Side-chain edits to an antibody Fv directed at ribosomal protein bS6

The target is small ribosomal subunit protein bS6 from a Halanaerobiaceae bacterium: MTRLYETAFVLRPDLEEEARDALLERIKGIITDNQGEIVEVDVWGNKKLAYEINKYDTGFYVIMTFKGGTALVKELERNFRILDGVLRSLVINKEG

The starting binder is an antibody Fv: VH: EVQLVESGGGLVQPGGSLRLSCAASGFTVSDDWIHWVRQAPGKGLEWIGEIKAGLDAINVHEKFKDRFTISVDKAKNSAYLQMNSLRAEDTAVYYCTRMDTWGSADGDSDVWGQGTLVTVSS VL: DIQLTQSPSSLSASVGDRVTITCRASESLNGFPYILLQWYQQKPGKAPKLLIYAASYLQSGVPSRFSGSGSGTDFTLTISSLQPEDFATYYCQQAEGGPTFGQGTKLEIK

Structure prediction before any mutation:
């Protein structure tokens, strides 16, 4: 069953632009490789964090809206946990 | 199947030390944030600290920093809580957990062990 | 630390009742872009189970009678029609700072 999701994730602010773009493309690839459809990508850029995460006081924020099933969400959240460049993430089911 | 199993609890005298183990199966423990949470009898949950060994990241609550240490042994796929200078108020069930502190949409991503009881009594 | 204070500490209710439990934070939770406030259910002898994340989003597999709401410092968990399996202790948890839990609300059968 396909549903509308939104994810917010925060990337390390100290990544070179090329490395950050590659990481973003990798995250998009997780969605498309798992039967998902990207609806919108909203790059907010560097923002102050509410508190430090691993000595960072800023992070590079991206908001992404996508459609997919629960298997995609499971794989996306797993990758957010293990990817070195991701400081924080959250996935929201927009339809529930 | 993803599991966490705590062990090493028991009876210890005040001033003593104890090392709790958290054996992981079905995932690589160093890839995730592993947390220790305790619950004294009849009381609420208390967060102790967290480790993500792959990032060399360890956070222990100020209340425990001088007595408790968190570590991971990658070869044994296990996390550890070393507790020193134990007091009666440290009597609790101790849980290890893989959890997203931001929350998660996937109901299977959070994993808790069954807990191990530590009793500090003379 | 951000302290979380729950009200009431305990309450008695009957099957079918509507129940509201509150959680007050010692400082405003204004997580960007989402509020990092969770609700957990714990039954005796069991580990906690996540019910609500990001203040108002239901974890998969959680019955729709559970709902969360709130912003700033004031948050609520509502059970719209109590079932026998809902008698448990409920905890709020925040992650805007280092994680902390509320002291718990014990929900007992009347």
């Amino acid at each position: 069953m396909t549903r509308l999701y939104e994810t917010a994730f925060v990337l390390r602010p100290d990544l070179e632009e090329e490395a950050r773009d590659a990481l973003l493309e990798r995250i998009k690839g997780i969605i498309t490789d798992n039967q998902g459809e990207i609806v919108e990508v909203d790059v907010w850029g560097n923002k102050k964090l509410a508190y430090e995460i691993n000595k960072y006081d800023t992070g590079f924020y991206v908001i992404m809206t996508f459609k997919g099933g629960t298997a995609l969400v499971k794989e996306l959240e797993r990758n957010f946990r293990i990817l070195d460049g991701v400081l924080r993430s959250l996935v929201i089911n927009k339809e529930g | 199947e993803v599991q966490l199993v705590e062990s090493g609890g028991g009876l210890v005298q005040p001033g003593g030390s104890l090392r709790l183990s958290c054996a992981a199966s079905g995932f690589t423990v160093s890839d995730d944030w592993i947390h220790w949470v305790r619950q004294a009898p009849g009381k609420g949950l208390e967060w102790i600290g967290e480790i993500k060994a792959g990032l060399d990241a360890i956070n222990v609550h100020e209340k425990f920093k001088d007595r408790f240490t968190i570590s991971v042994d990658k070869a044994k796929n296990s996390a550890y809580l070393q507790m020193n200078s134990l007091r009666a108020e440290d009597t609790a069930v101790y849980y290890c957990t893989r959890m997203d502190t931001w929350g998660s949409a996937d109901g299977d991503s959070d994993v808790w062990g069954q807990g191990t009881l530590v009793t500090v009594s003379s | 630390d951000i302290q979380l204070t729950q009200s009431p500490s305990s309450l008695s209710a009957s099957v079918g009742d509507r129940v509201t439990i509150t959680c007050r934070a010692s400082e405003s939770l204004n997580g960007f872009p989402y509020i990092l406030l969770q609700w957990y259910q714990q039954k005796p002898g069991k580990a906690p189970k996540l019910l609500i994340y990001a203040a108002s989003y239901l974890q998969s597999g959680v019955p729709s009678r559970f709902s969360g709401s709130g912003s700033g410092t004031d948050f609520t968990l509502t059970i719209s029609s109590l079932q026998p399996e809902d008698f448990a202790t409920y905890y709020c948890q925040q992650a805007e700072g280092g994680p902390t839990f509320g002291q718990g609300t014990k929900l007992e059968i009347k």

The site spans a helix bearing K74, E77, R81 and I82, a sheet whose strands include E6, A8, V10, W44, Y61 and L87 to I92, and loops around Y51 and D84. The binder's heavy chain (HC) initially meets the helix and part of the sheet, while its light chain (LC) lies over the sheet. Binder residues always carry HC or LC, target residues have no prefix, and numbering is sequential along each chain rather than by an antibody convention. All structures and verdicts on binding here are computed, and none has been checked by experiment. Each trial edits the best design so far, called the template, and is compared with it.

The first trial is HC S109→N, in CDR-H3, where the serine only grazes E77 and R81. With this edit, the modelled complex holds about as well as before. The asparagine hydrogen-bonds to both residues, but such bonds may do little more than replace those made with water. The template is unchanged.

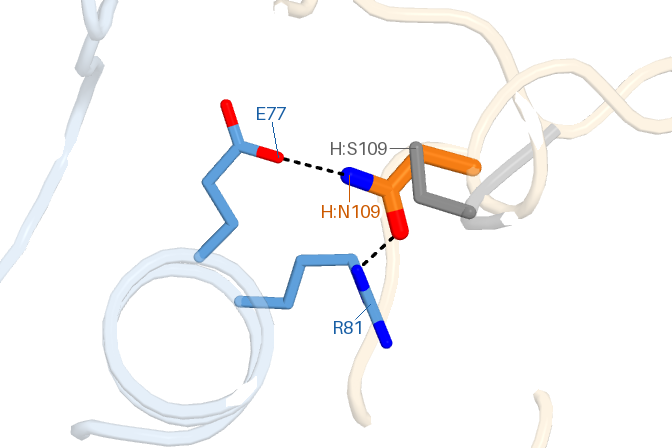
HC S109→N beside E77 and R81, with the old side chain in gray, the new one in orange and target residues in blue. These views use one predicted model apiece and draw its polar contacts as dashes; the description keeps to bonds found in a majority of the models.

The second trial, HC L55→A, alters a CDR-H2 leucine in marginal contact with D84. Applied to this binder, the edit is predicted to benefit binding. The alanine rests against D84, and HC K52 gains hydrogen bonds to the backbone of L83 and V86, although CDR-H3 gives up packing with L90 and V91. HC D31 also comes near D84. The smaller side chain probably lets CDR-H2 settle closer, and the edit enters the template.

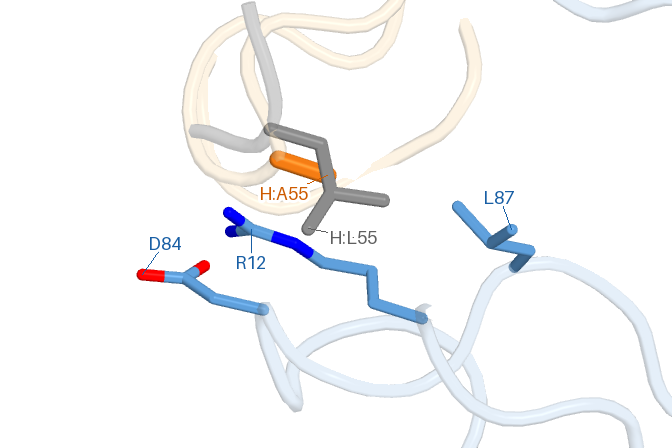
HC L55→A with R12, D84 and L87, the old binder laid onto the new pose.

The third trial pairs HC W102→F with LC Y34→E. The CDR-H3 tryptophan lies against V10, R88 and S89, while the CDR-L1 tyrosine hydrogen-bonds to E6 and covers E6, A8, L90 and I92. In the prediction, the pair appears highly detrimental to binding. The phenylalanine retains only R88. The glutamate keeps L90 and I92 and forms a salt bridge with K94, but loses A8 and brings negative charge toward E6. Reduced coverage of the sheet and repulsion could both contribute.

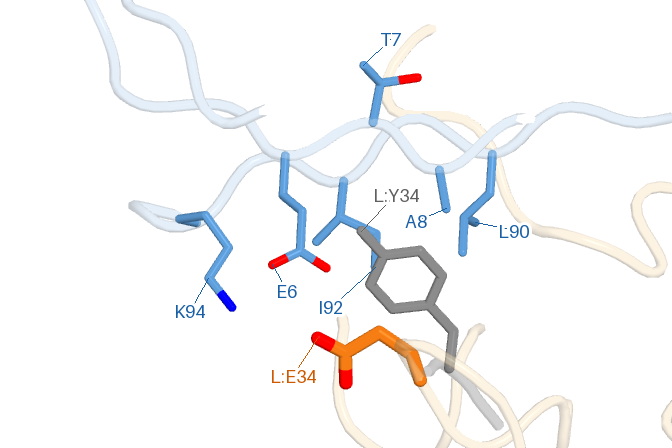
LC Y34→E with E6, T7, A8, L90, I92 and K94.

In the fourth trial, LC E96→D shortens a CDR-L3 glutamate that brushes A50 and Y51. This leaves the binder's predicted hold on the target tighter than the template's. The aspartate merely skims A50, and the backbone of HC A55 gains a hydrogen bond to Y56. The local contacts do not explain the gain, which may reflect a small adjustment of the pose. The edit is carried forward.

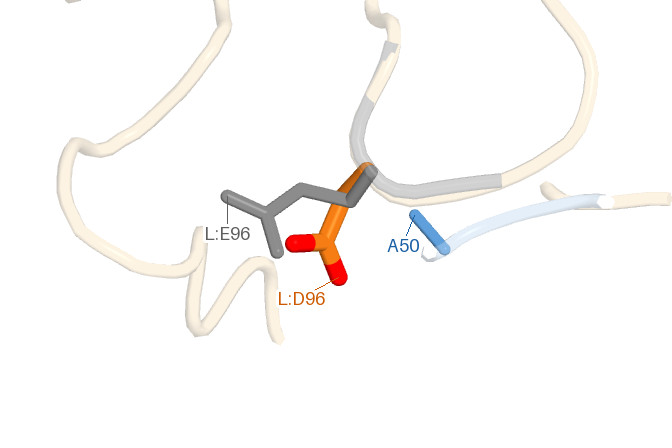
LC E96→D beside A50.

The fifth trial combines LC F32→S and LC Y53→M. The CDR-L1 phenylalanine sits against W44, K47 and Y61, and the framework tyrosine contacts L90 and hydrogen-bonds to the backbone of V91. Owing to these edits, the modelled complex weakens greatly. The serine scarcely reaches Y61, and the methionine moves to I92 without the backbone bond. Losing rings at both ends of this sheet patch is the likely cause, though their shares cannot be separated.

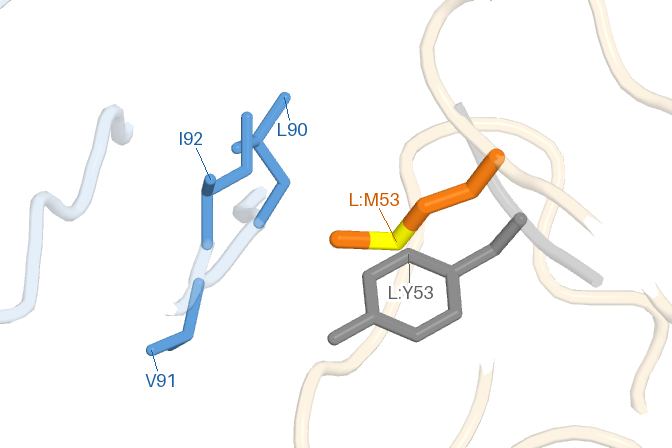
LC Y53→M with L90, V91 and I92.

The sixth trial is HC R98→Q. This arginine, at the base of CDR-H3, lies against R81 even though both are positively charged. The edit is predicted to be detrimental to binding. The glutamine makes no lasting contact with the target. Arginines can stack their flat guanidinium groups, especially with acidic residues nearby, so the packing may be worth more than the repulsion costs.

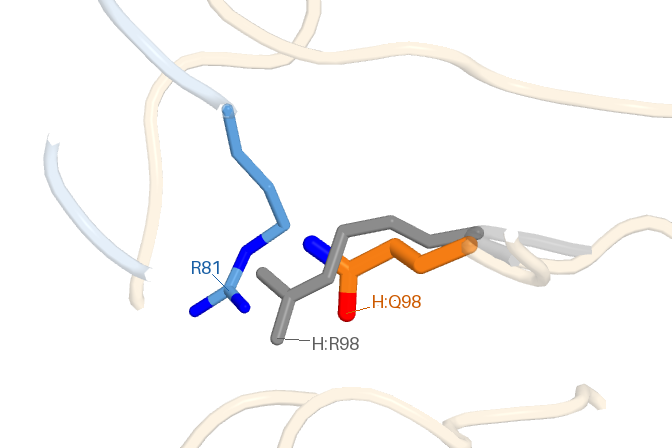
HC R98→Q beside R81.

The seventh trial makes HC S104→R, at a CDR-H3 serine that lightly touches E77 and L90, together with LC Y34→L, at the tyrosine covering E6, A8, L90 and I92. The combination appears very damaging to predicted binding. The arginine approaches the positive R81 without packing against it, and the leucine keeps L90 and I92 but loses E6 and A8. Those tyrosine contacts also disappear in the third trial, which suggests that they matter, although each case involves another edit.

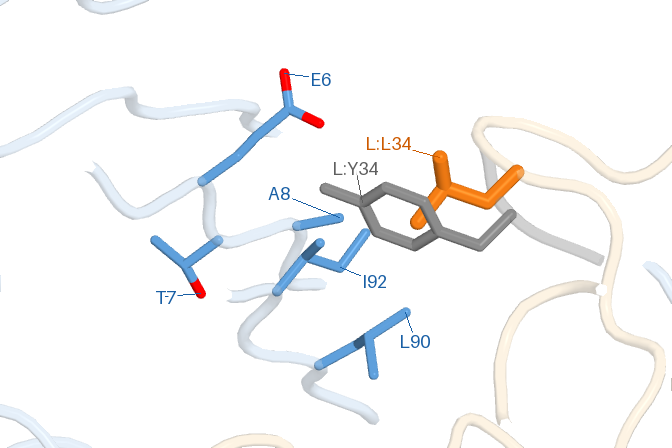
LC Y34→L with E6, T7, A8, L90 and I92.

The eighth trial introduces HC G54→Y and HC D106→W. The CDR-H2 glycine is just within reach of R12 and D84. The CDR-H3 aspartate rests on K74 and bonds through its backbone to E77, whose charge it shares. The edits leave the computed hold far looser than the template's. The tyrosine only brushes I82 and D84, while the tryptophan turns to T70 and V73, giving up K74 and E77. The added bulk plausibly displaces one or both loops.

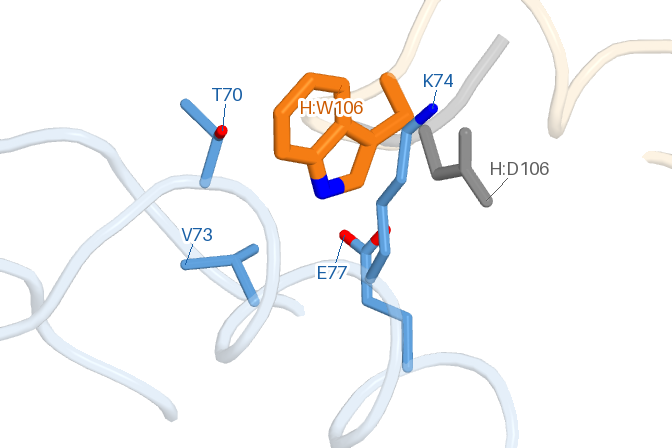
HC D106→W with T70, V73, K74 and E77.

In the ninth trial, HC D100→Q replaces a CDR-H3 aspartate that has only a faint contact with S89. Owing to this edit, the complex is predicted to weaken sharply. The glutamine finds no stable partner on the target, HC W33 shifts its packing from L87 to R88, and HC K52 loses its bond to L83. So slight a direct contact cannot account for the result; the longer side chain may disturb the shape of the loop.

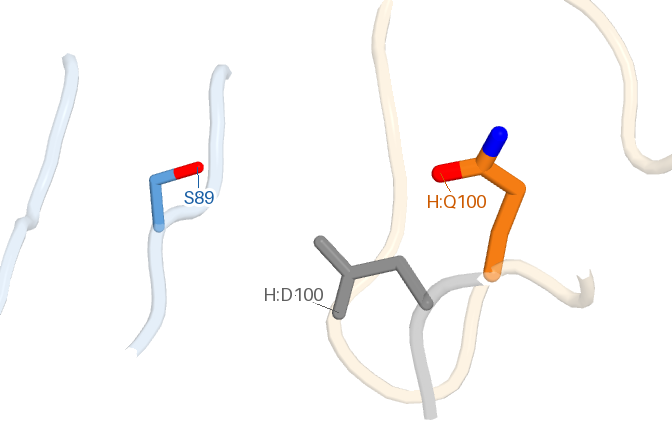
HC D100→Q beside S89.

The tenth trial, LC F32→N with LC Y53→L, returns to the phenylalanine against W44, K47 and Y61 and the tyrosine at L90 and V91. Applied to this binder, the pair is predicted to harm binding severely. The asparagine retains only W44, and the leucine retains L90 but has no hydroxyl to offer the V91 backbone. As in the fifth trial, at least one of these aromatic residues seems hard to replace.

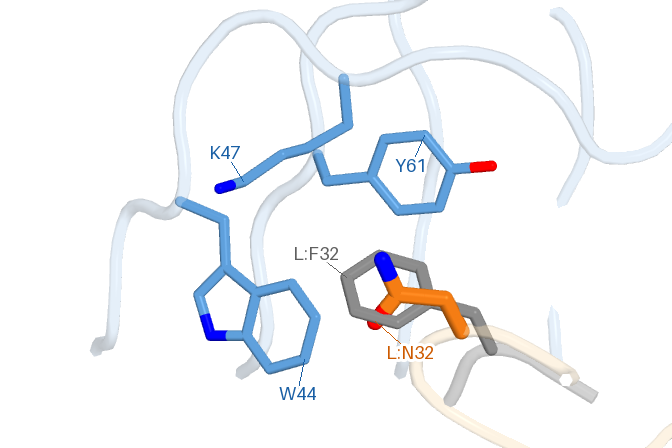
LC F32→N with W44, K47 and Y61.

The eleventh trial is LC P99→L, at a CDR-L3 proline that lies against Y51. The edit appears strongly detrimental to modelled binding. The leucine hardly meets Y51, and the contacts of HC W33 with L87 and HC A55 with Y56 are lost. Proline both stacks well against aromatic rings and restrains its backbone, and hydrophobicity alone seems a poor substitute.

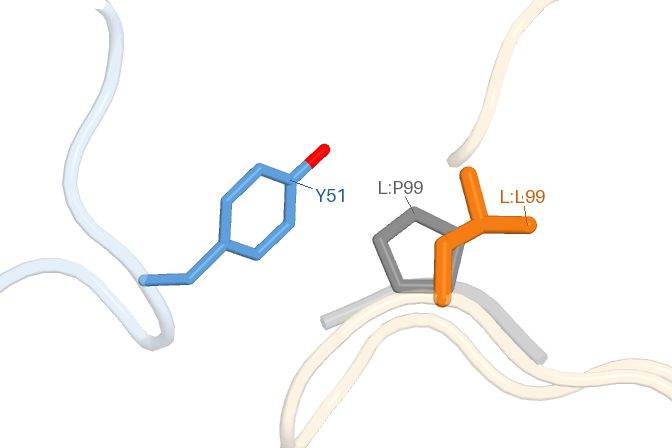
LC P99→L beside Y51.

The twelfth trial changes CDR-H3 by HC W102→T and HC A105→H. The tryptophan covers V10, R88 and S89, and the alanine's backbone hydrogen-bonds to E77. These edits leave the predicted grip much looser than the template's. The threonine bonds to the backbone of S89, and the histidine both contacts and hydrogen-bonds to E77. These polar contacts probably cannot replace the broad surface of the indole, though the histidine may carry its own cost.

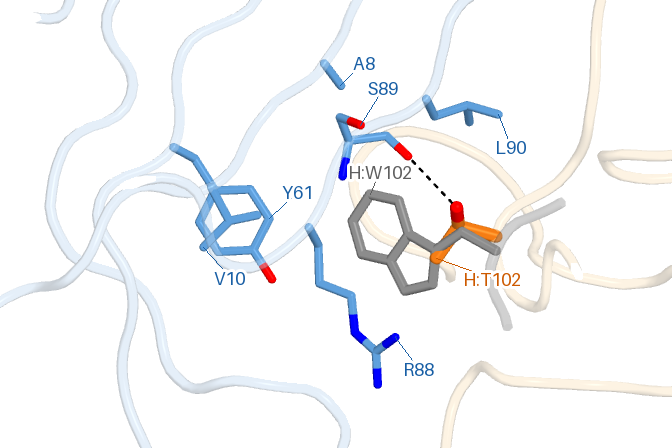
HC W102→T with A8, V10, Y61, R88, S89 and L90.

The thirteenth trial makes HC K52→S and HC A57→L in CDR-H2. The lysine hydrogen-bonds to the backbone of R81, L83 and V86, while the alanine skims I53, N54, Y56 and L87. With these edits, the computed complex weakens. The leucine gains packing with N54 and Y56, but the serine loses touch with the target. A lysine amine suits the carbonyl oxygens exposed at the end of a helix, and its removal is the more obvious explanation, although it is not tested alone.

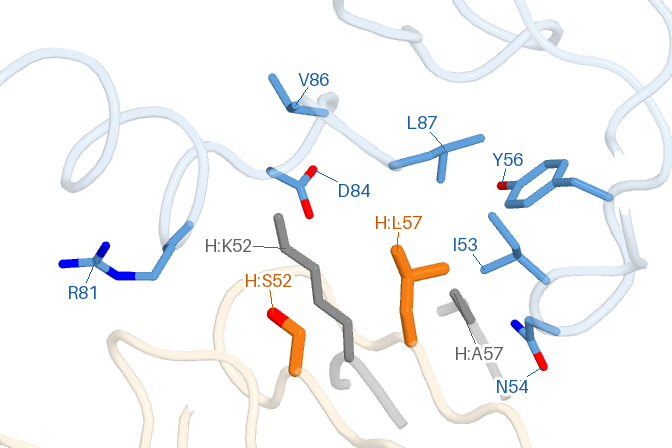
HC K52→S and HC A57→L with I53, N54, Y56, R81, D84, V86 and L87.

The fourteenth trial joins HC D100→Y, at the aspartate grazing S89, with LC P99→K, at the proline against Y51. The pair is predicted to be very harmful to binding. The tyrosine hydrogen-bonds to R81, but the lysine abandons Y51 and places positive charge near R88. Both positions respond badly to single edits in earlier trials, so either could be responsible.

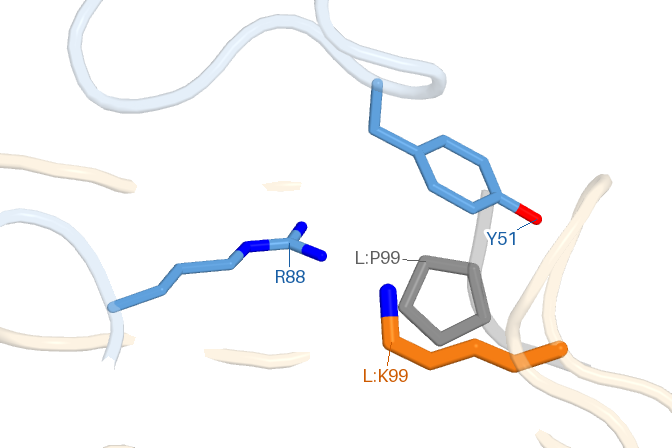
LC P99→K with Y51 and R88.

In the fifteenth trial, HC A55→F replaces the alanine whose backbone bonds to Y56. The edit appears to reduce predicted binding greatly. The phenylalanine contacts D84 and L87, and the backbone bond moves to N54, while HC W33 loses both its packing and its hydrogen bond with L87. Since alanine also outperforms leucine here, bulk at this position probably keeps neighbouring residues from seating.

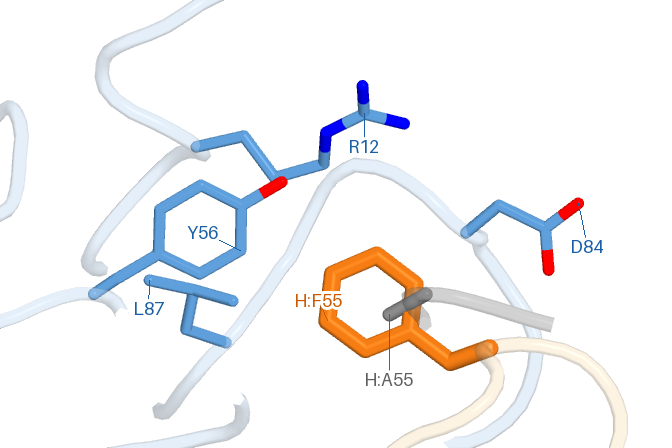
HC A55→F with R12, Y56, D84 and L87.

The sixteenth trial is LC G97→R, at a CDR-L3 glycine in slight contact with A50 and Y51. It leaves the modelled hold far looser than the template's. The arginine touches the same residues just as lightly, while HC K52 loses its bond to L83 and HC A55 its bond to Y56. Local contacts offer no explanation, but the loop may need the backbone freedom of glycine.

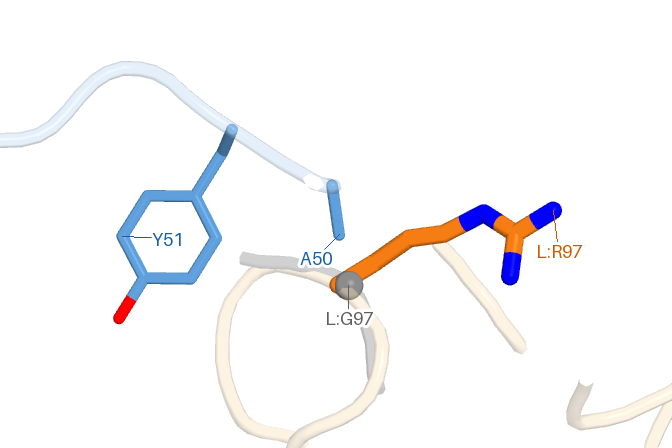
LC G97→R with A50 and Y51.

The seventeenth trial combines HC D100→S and HC T101→V in CDR-H3. The aspartate grazes S89, and the threonine hydrogen-bonds to Y51. Owing to these edits, the complex is predicted to strengthen. The serine remains in faint contact with S89, and the valine gives up the hydrogen bond and only brushes Y51 and R88. These contacts do not explain the improvement, and neither edit can be credited alone. A small residue at HC position 100 may suit the loop, consistent with the losses seen with glutamine and tyrosine. Both edits enter the template.

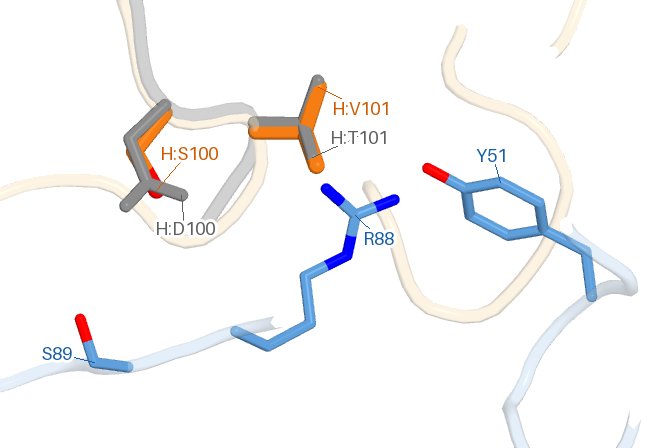
HC D100→S and HC T101→V with Y51, R88 and S89.

The best design overall carries HC L55→A, HC D100→S, HC T101→V and LC E96→D. Its interface is modelled with confidence, and it is predicted to bind far better than the starting binder. Its sequence is: VH: EVQLVESGGGLVQPGGSLRLSCAASGFTVSDDWIHWVRQAPGKGLEWIGEIKAGADAINVHEKFKDRFTISVDKAKNSAYLQMNSLRAEDTAVYYCTRMSVWGSADGDSDVWGQGTLVTVSS VL: DIQLTQSPSSLSASVGDRVTITCRASESLNGFPYILLQWYQQKPGKAPKLLIYAASYLQSGVPSRFSGSGSGTDFTLTISSLQPEDFATYYCQQADGGPTFGQGTKLEIK

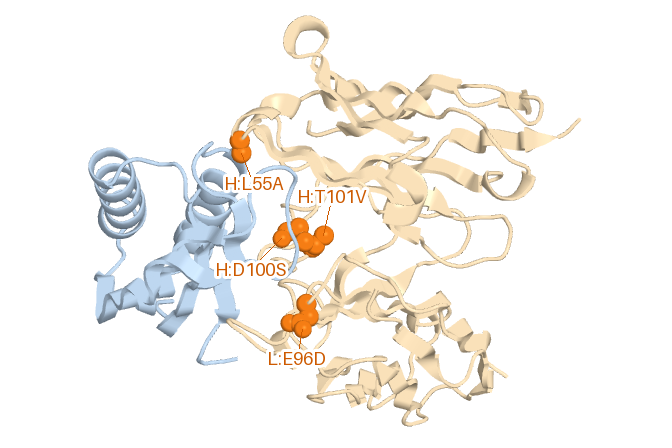
The final complex, with the target in pale blue, the binder in pale orange and side chains that differ from the start as orange spheres.

Taken together, the predictions favor aromatic coverage of the target's sheet: HC W102 over V10, R88 and S89, LC F32 against W44, and the tyrosines LC Y34 and LC Y53, which combine packing near L90 with hydrogen bonds to E6 and the V91 backbone. The evidence for these comes from paired edits, as it does for the lysine HC K52 at the helix end and the aspartate HC D106 beside K74. Single edits support the arginine HC R98 against R81, the proline LC P99 against Y51 and the glycine LC G97. The final model also relies on HC W33 at I53 and L87, and on acidic residues facing K55, K74, R81 and R88, though these positions are not varied.

Around this core, the predictions favor compact side chains: alanine at HC position 55, serine and valine together at HC positions 100 and 101, and aspartate at LC position 96. They disfavor added bulk at HC positions 55 and 100, the trading of aromatic rings for smaller or polar groups, and probably new positive charge near R81 or R88. An added hydrogen bond, or the removal of an apparent repulsion, is not by itself enough to improve predicted binding at this site.